# A nanobody against the bacterial ribonuclease VapC

The starting design is a 115-residue nanobody that sits on a largely helical face of VapC. CDR1 meets a hydrophobic patch, CDR2 lies along a charged edge, and CDR3 reaches between helices.

Target: MIFDTDIFIWVQRGNTKAAALIDGTKDRFLSIQTYMELLQCAKDKQQLRLVKRFISDFRFSVLPLTENIGHRALVYVEEYGLSSGMRAGDAIIAATASENGMPLATGNAKHFKAVKELELKVFKP

Starting design: QLQLVESGGGLVQAGGSMRLSCAASRNIILYLVGWHRQAPGKQRELVAKIASEYTDYADSVKGRFTISRDNTKNTVYLQMNSLKVEDTAVYYCAAYRMRLLREYWGQGTQVTVSS

The predicted pose of the binder on its target:
Amino acid sequence: MIFDTDIFIWVQRGNTKAAALIDGTKDRFLSIQTYMELLQCAKDKQQLRLVKRFISDFRFSVLPLTENIGHRALVYVEEYGLSSGMRAGDAIIAATASENGMPLATGNAKHFKAVKELELKVFKP
Amino acid sequence: QLQLVESGGGLVQAGGSMRLSCAASRNIILYLVGWHRQAPGKQRELVAKIASEYTDYADSVKGRFTISRDNTKNTVYLQMNSLKVEDTAVYYCAAYRMRLLREYWGQGTQVTVSS
């Protein structure tokens, strides 16, 4: 299962449902886009190190960008950007999930509902 | 505002066993929890850590110590077997989440191993 950025933000806020969702998942993934977003939230080197330690210690796998992910993300922005408010980051996350054939866990389903091939696990905090 | 309370320390003969407990004041699901120890005149060292079902140990305790958790009791345990005099230290429980500035520490529990 691929976790969207907002799931990690709910964990940081102490949300027990978000924590239980991740803890109960054995095969934990995030896109490189989500990983960059989490690192950008760090205010200093200590926080950046803590994000890296969390991803490593809880055995998350970071899914890389590929040529096909880039092409699919472009198609998603073109097709759904105006109608869903999907931004480039969301499109990369959605394309990563679609290209890897994995469900996407998100609390922000409005950007992703239109993507028919995407399996969503909608998180409610 | 997470509070950690260690218990189970005391005096034990070399070759003996002891179990330490780290009771948390609230849910610690998806916290990285570690046991650290500090012998007199030495630096504090990580002994064991647990993240979900994943555990890691210092080489000096591998095969002798076991870290585990009980989420229903918000408690992390350190089972210490085949204790050596060199294991004598104050043992601290620590817990932290991703990107928090604060690590949460207990007050420590003394473990004394006599020959």

All structures and outcomes are computed rather than measured, with changes in binding reflecting how a structure prediction model rates each interface. Numbering is sequential along each chain, not by an antibody scheme. Each candidate makes one binder mutation in the running best, initially the starting design, and is compared with it.

## CDR2 and the charged edge

Problem: Binder Ser52 hydrogen-bonds to target Asp23 and Arg28 and rests against Phe58. What does Ser52Tyr do?

Solution: Predicted binding is far weaker. The model cannot place this candidate reliably, but a large ring probably does not fit where serine's hydroxyl sits.

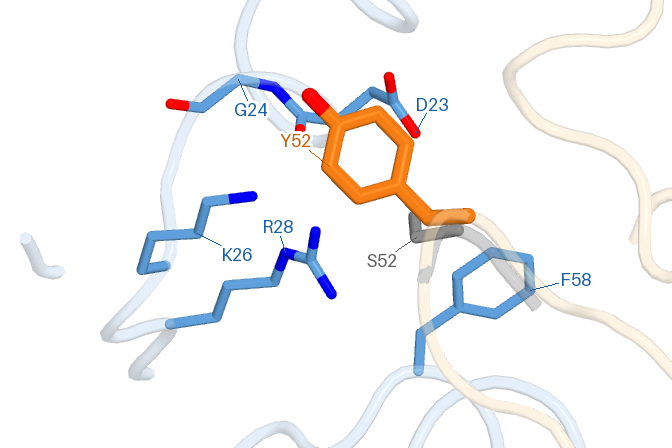
Ser52Tyr is laid onto the earlier pose near target Asp23, Arg28 and Phe58, with the old side chain gray, the new one orange and target residues blue. Dashes in these pictures mark polar contacts in a single prediction; some don't hold up in repeat predictions, and the text doesn't count them.

Problem: How does Ser52Asn fare, offering those same partners an amide?

Solution: It scores far below the running best, again with an uncertain pose. Polarity alone seems insufficient, and the hydrogen bonds likely depend on serine's short reach.

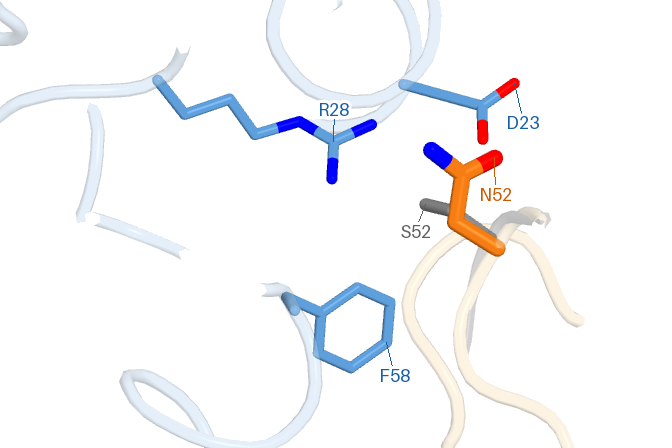
Ser52Asn is shown with target Asp23, Arg28 and Phe58.

Problem: Binder Tyr54 lies against target Phe58 and Arg59. What follows from Tyr54Trp?

Solution: The candidate is predicted to bind worse. No dependable pose emerges, so poor fit of the double ring is only a guess.

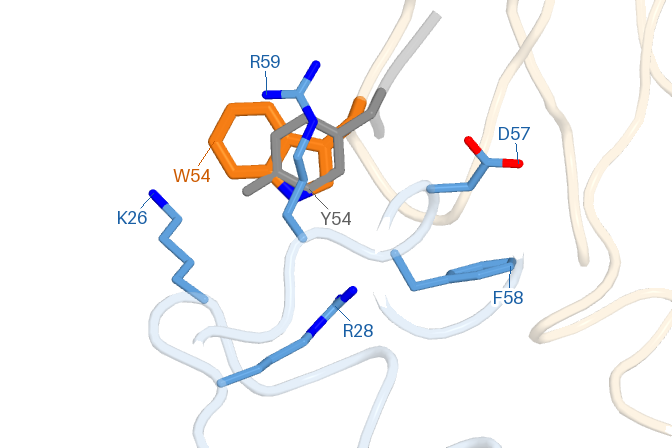
Tyr54Trp appears beside target Lys26, Phe58 and Arg59.

## Around target Asp57 and Lys26

Problem: Binder Leu32 touches target Asp57. What is the effect of Leu32Lys?

Solution: Predicted binding is about the same, and leucine stays. Lysine forms a salt bridge with Asp57 but also approaches target Arg53, so attraction and repulsion may cancel.

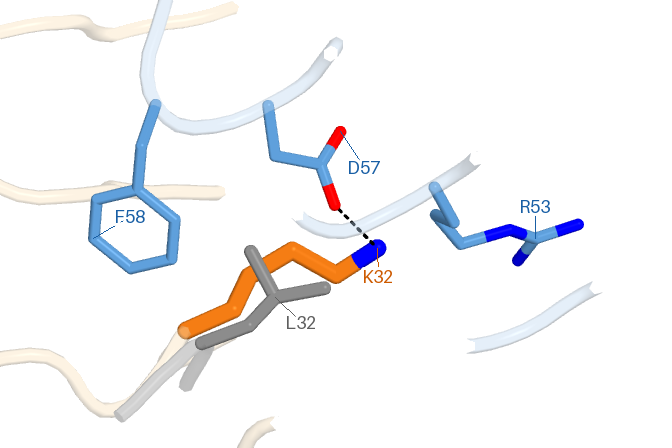
Leu32Lys is shown with target Arg53, Asp57 and Phe58.

Problem: Binder Glu53 only grazes target Lys26. How does Glu53Leu compare?

Solution: The predicted effect is negative. Leucine merely brushes target Lys26 and Arg28, although binder Tyr96 gains contact with target Leu50. An acid probably suits these basic neighbours better than a hydrocarbon does.

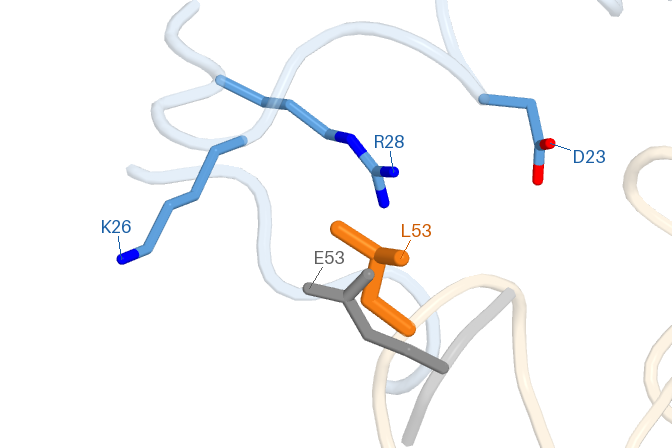
Glu53Leu appears near target Asp23, Lys26 and Arg28.

Problem: Leu32Ala shortens the binder side chain touching target Asp57. What happens?

Solution: This candidate is predicted to bind better and becomes the running best. Alanine contacts target Phe58, binder Lys49 settles against Asp57, and binder Tyr96 gains contact with target Leu50 and a hydrogen bond to the Arg53 backbone. Since the long lysine brought no gain, removing bulk may be what lets the surfaces close.

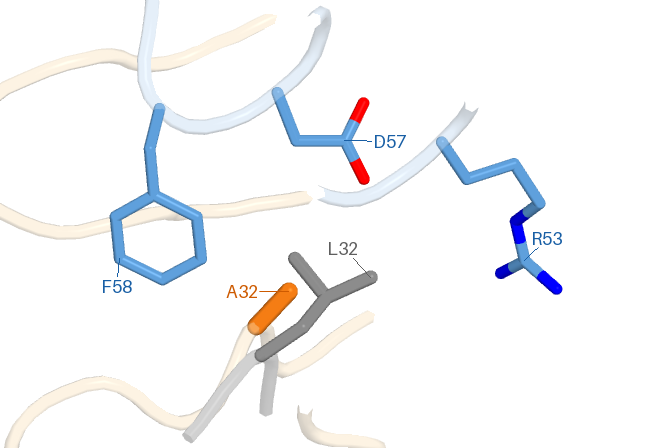
Leu32Ala is shown with target Arg53, Asp57 and Phe58.

## The hydrophobic patch and its borders

Problem: Binder Leu30 nestles among target Val11, Ala19, Ile22, Asp23, Phe54 and Phe58. What does Leu30Asp do?

Solution: By the model, the candidate is far less likely to bind. Aspartate keeps only the Ala19 contact, while binder Ile29 picks up target Ala20. Burying a negative charge among nonpolar groups, next to Asp23, is probably costly.

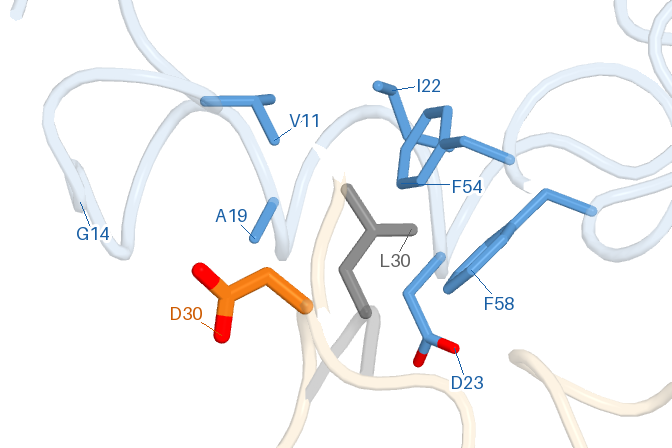
Leu30Asp appears with target Val11, Ala19, Ile22, Asp23, Phe54 and Phe58.

Problem: Binder Tyr54 now hydrogen-bonds to the backbone of target Lys26, besides touching Phe58 and Arg59. How does Tyr54Asp fare?

Solution: It scores below the running best. Aspartate touches only Arg59, and binder Glu53 loses a salt bridge to target Arg28. A complementary charge apparently cannot replace the ring's surface.

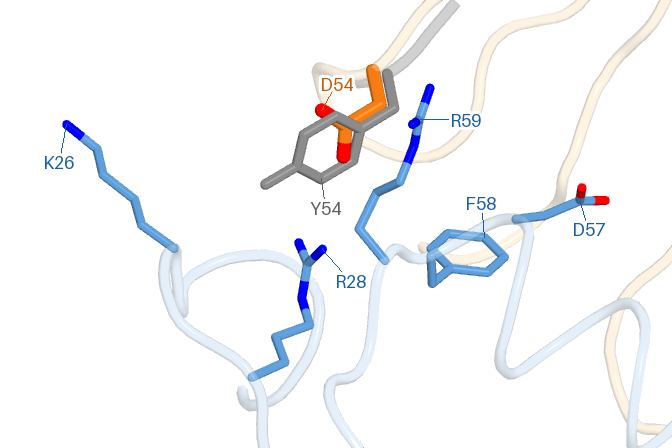
Tyr54Asp is shown with target Lys26, Arg28, Phe58 and Arg59.

Problem: Binder Met98 reaches target Phe8, Gln12, Leu38, Val51 and Phe54. What comes of Met98Leu?

Solution: Predicted binding is stronger, and the mutation is carried forward. Leucine trades Leu38 for target Val11, and binder Tyr96 adds a hydrogen bond to the Phe54 backbone. A branched, less flexible side chain may fill this pocket at a lower cost in lost motion.

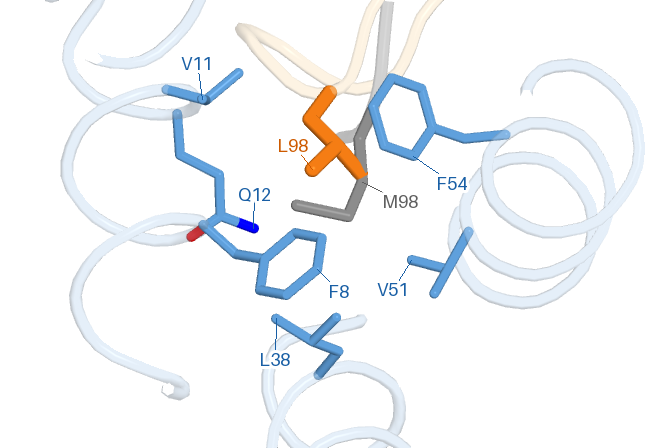
Met98Leu appears among target Phe8, Val11, Leu38, Val51 and Phe54.

Problem: Leu30Tyr puts a binder ring into the patch around target Val11, Ile22, Phe54 and Phe58. What is the result?

Solution: The candidate is predicted to bind worse. Tyrosine touches only target Gly14 and Ala19, and binder Arg99 and Leu101 lose contacts too. Taken with the aspartate result, this suggests a site for something nonpolar and leucine-sized.

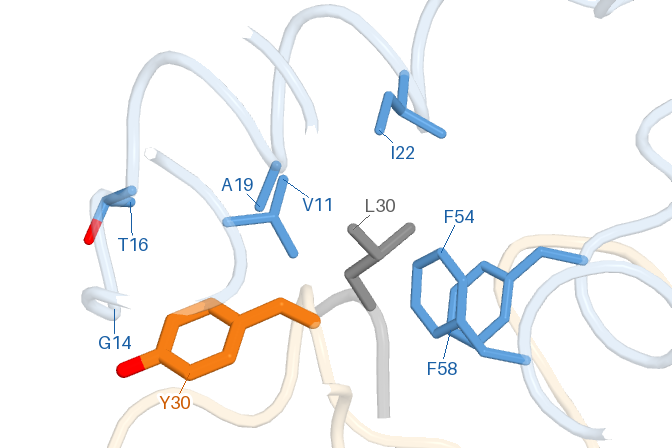
Leu30Tyr is shown with target Val11, Gly14, Ala19 and Phe54.

Problem: Binder Ile29 leans on target Asp23. What does its isomer do in Ile29Leu?

Solution: The two score about level, so isoleucine remains. Leucine touches target Ala19 and Ala20 as well as Asp23, but the added contacts bring no evident benefit.

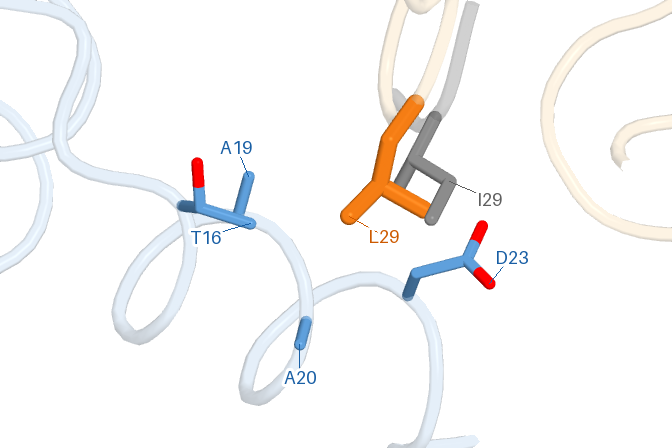
Ile29Leu appears beside target Ala19, Ala20 and Asp23.

## The base of CDR3

Problem: Binder Tyr96 lies against target Leu50, Arg53 and Phe54, hydrogen-bonding to Asp57 and the backbones of Arg53 and Phe54. How does Tyr96Gln compare?

Solution: Predicted binding weakens. Glutamine makes only a hydrogen bond to Arg53, while binder Arg99 and Leu101 lose touch with target Gly14 and Val51, respectively. The ring likely both covers the helix and braces the loop.

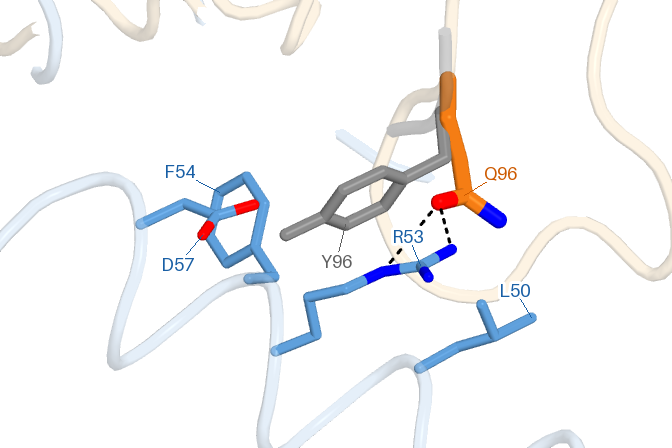
Tyr96Gln is shown with target Leu50, Arg53, Phe54 and Asp57.

Problem: Binder Arg97 has only glancing contact with target Gly14 and Ala19. What does Arg97Ser do?

Solution: It scores far above the running best and takes its place. Serine makes no lasting target contact. Binder Asp56 no longer sits near the like-charged target Asp57, and binder Leu98 loses target Gln12 and Val51. These contacts do not explain so large a gain, though shedding a bulky, unpaired charge might help the loop settle.

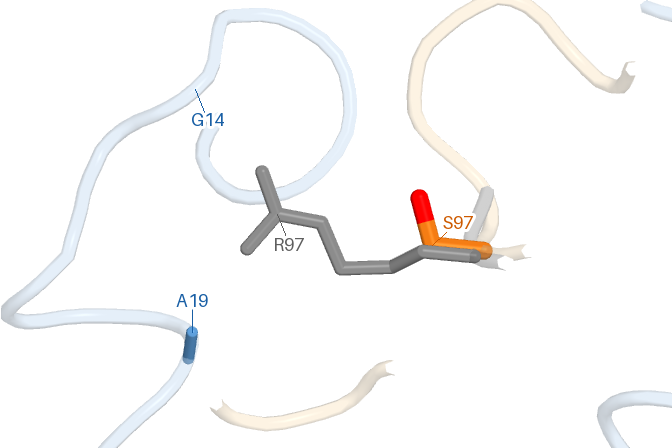
Arg97Ser appears near target Gly14 and Ala19.

## CDR2 and CDR3 on either flank

Problem: Binder Tyr54 now rests on target Arg59 alone. What happens when Tyr54Phe removes its hydroxyl?

Solution: The predicted effect is roughly neutral, and tyrosine is kept. Phenylalanine contacts target Phe58 and Arg59. Alongside the tryptophan and aspartate results, this suggests that a single aromatic ring matters more than the hydroxyl.

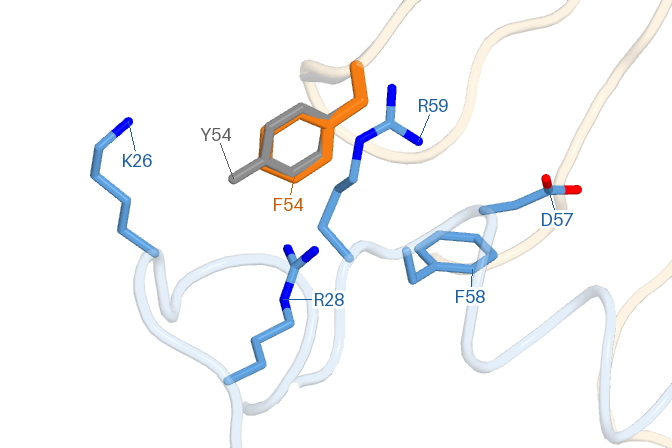
Tyr54Phe is shown with target Lys26, Phe58 and Arg59.

Problem: Binder Leu98 sits against target Phe8, Val11 and Phe54. How does Leu98Phe fare?

Solution: By the model, it is about as likely to bind, so leucine stays. The ring loses Val11 but adds target Gln12, Leu38, Cys41 and Val51. The pocket seems to accept either side chain, both less flexible than methionine, without rewarding extra contact.

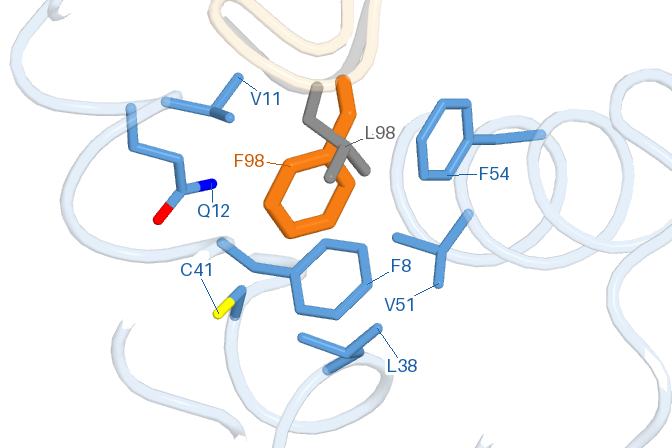
Leu98Phe appears among target Phe8, Val11, Leu38, Cys41 and Phe54.

Problem: Binder Leu101 touches target Gln47 and Val51. What follows from Leu101Tyr?

Solution: Predicted binding hardly moves, and the mutation is not kept. Tyrosine preserves both contacts and hydrogen-bonds to target Gln12, perhaps only replacing a bond to water.

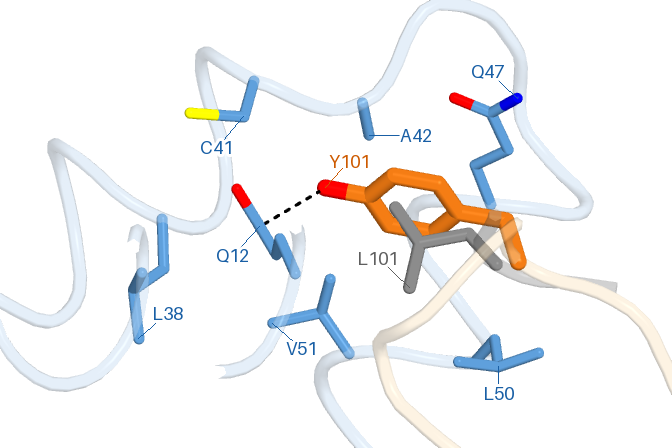
Leu101Tyr is shown with target Gln12, Gln47 and Val51.

Problem: Binder Thr55 just skims target Arg59. What does Thr55Tyr do?

Solution: It scores about the same, leaving the running best unchanged. Tyrosine also scarcely reaches Arg59, so this side chain probably lies outside the working interface.

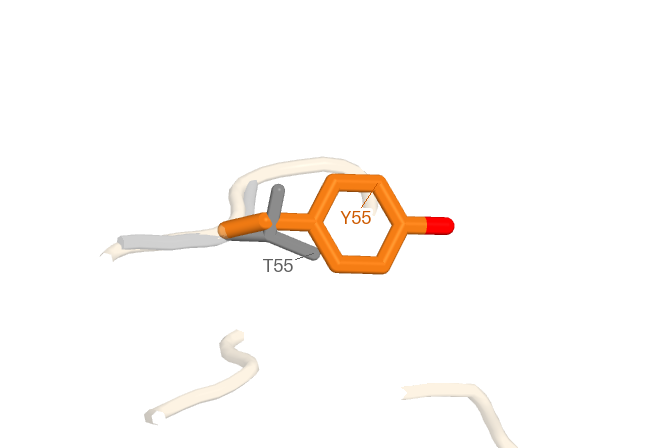
Thr55Tyr is shown with no target residue close enough to draw.

## The whole interface

The best design overall is Leu32Ala + Arg97Ser + Met98Leu. It is predicted to bind far better than the start, and its modelled interface is confident.

Final design: QLQLVESGGGLVQAGGSMRLSCAASRNIILYAVGWHRQAPGKQRELVAKIASEYTDYADSVKGRFTISRDNTKNTVYLQMNSLKVEDTAVYYCAAYSLRLLREYWGQGTQVTVSS

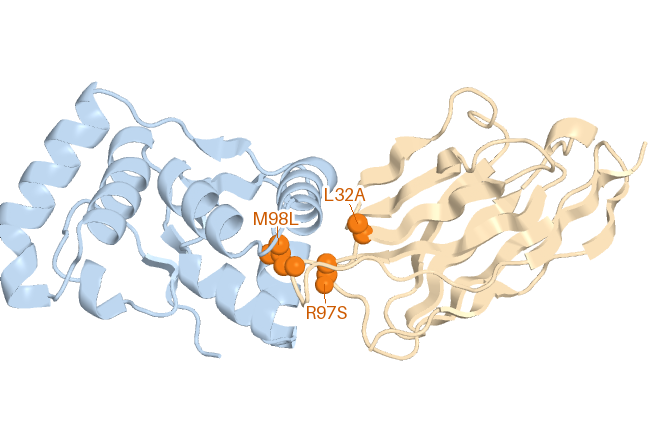
The final complex has the target in pale blue and the binder in pale orange, with Leu32Ala + Arg97Ser + Met98Leu as orange spheres.

The predictions favor a nonpolar centre, with binder Leu30 against target Val11, Ile22, Phe54 and Phe58, and leucine or phenylalanine at binder position 98 beside target Phe8. Binder Tyr96 supplies both a ring and hydrogen bonds along the helix bearing target Arg53.

At the charged edge, they favor the small binder Ser52 between target Asp23 and Arg28, an acid at binder position 53 and a single aromatic ring at 54. Binder Lys49, Asp56 and Glu103 form salt bridges with target Asp57, Arg59 and Arg53, respectively, though no candidate tests them.

Small side chains are favored at binder positions 32 and 97, while the swaps tried at 29, 55 and 101 make little difference. The predictions argue against enlarging Ser52, putting an acid or a bulky ring at 30, making 53 hydrophobic, using tryptophan at 54, or removing the ring from 54 or 96.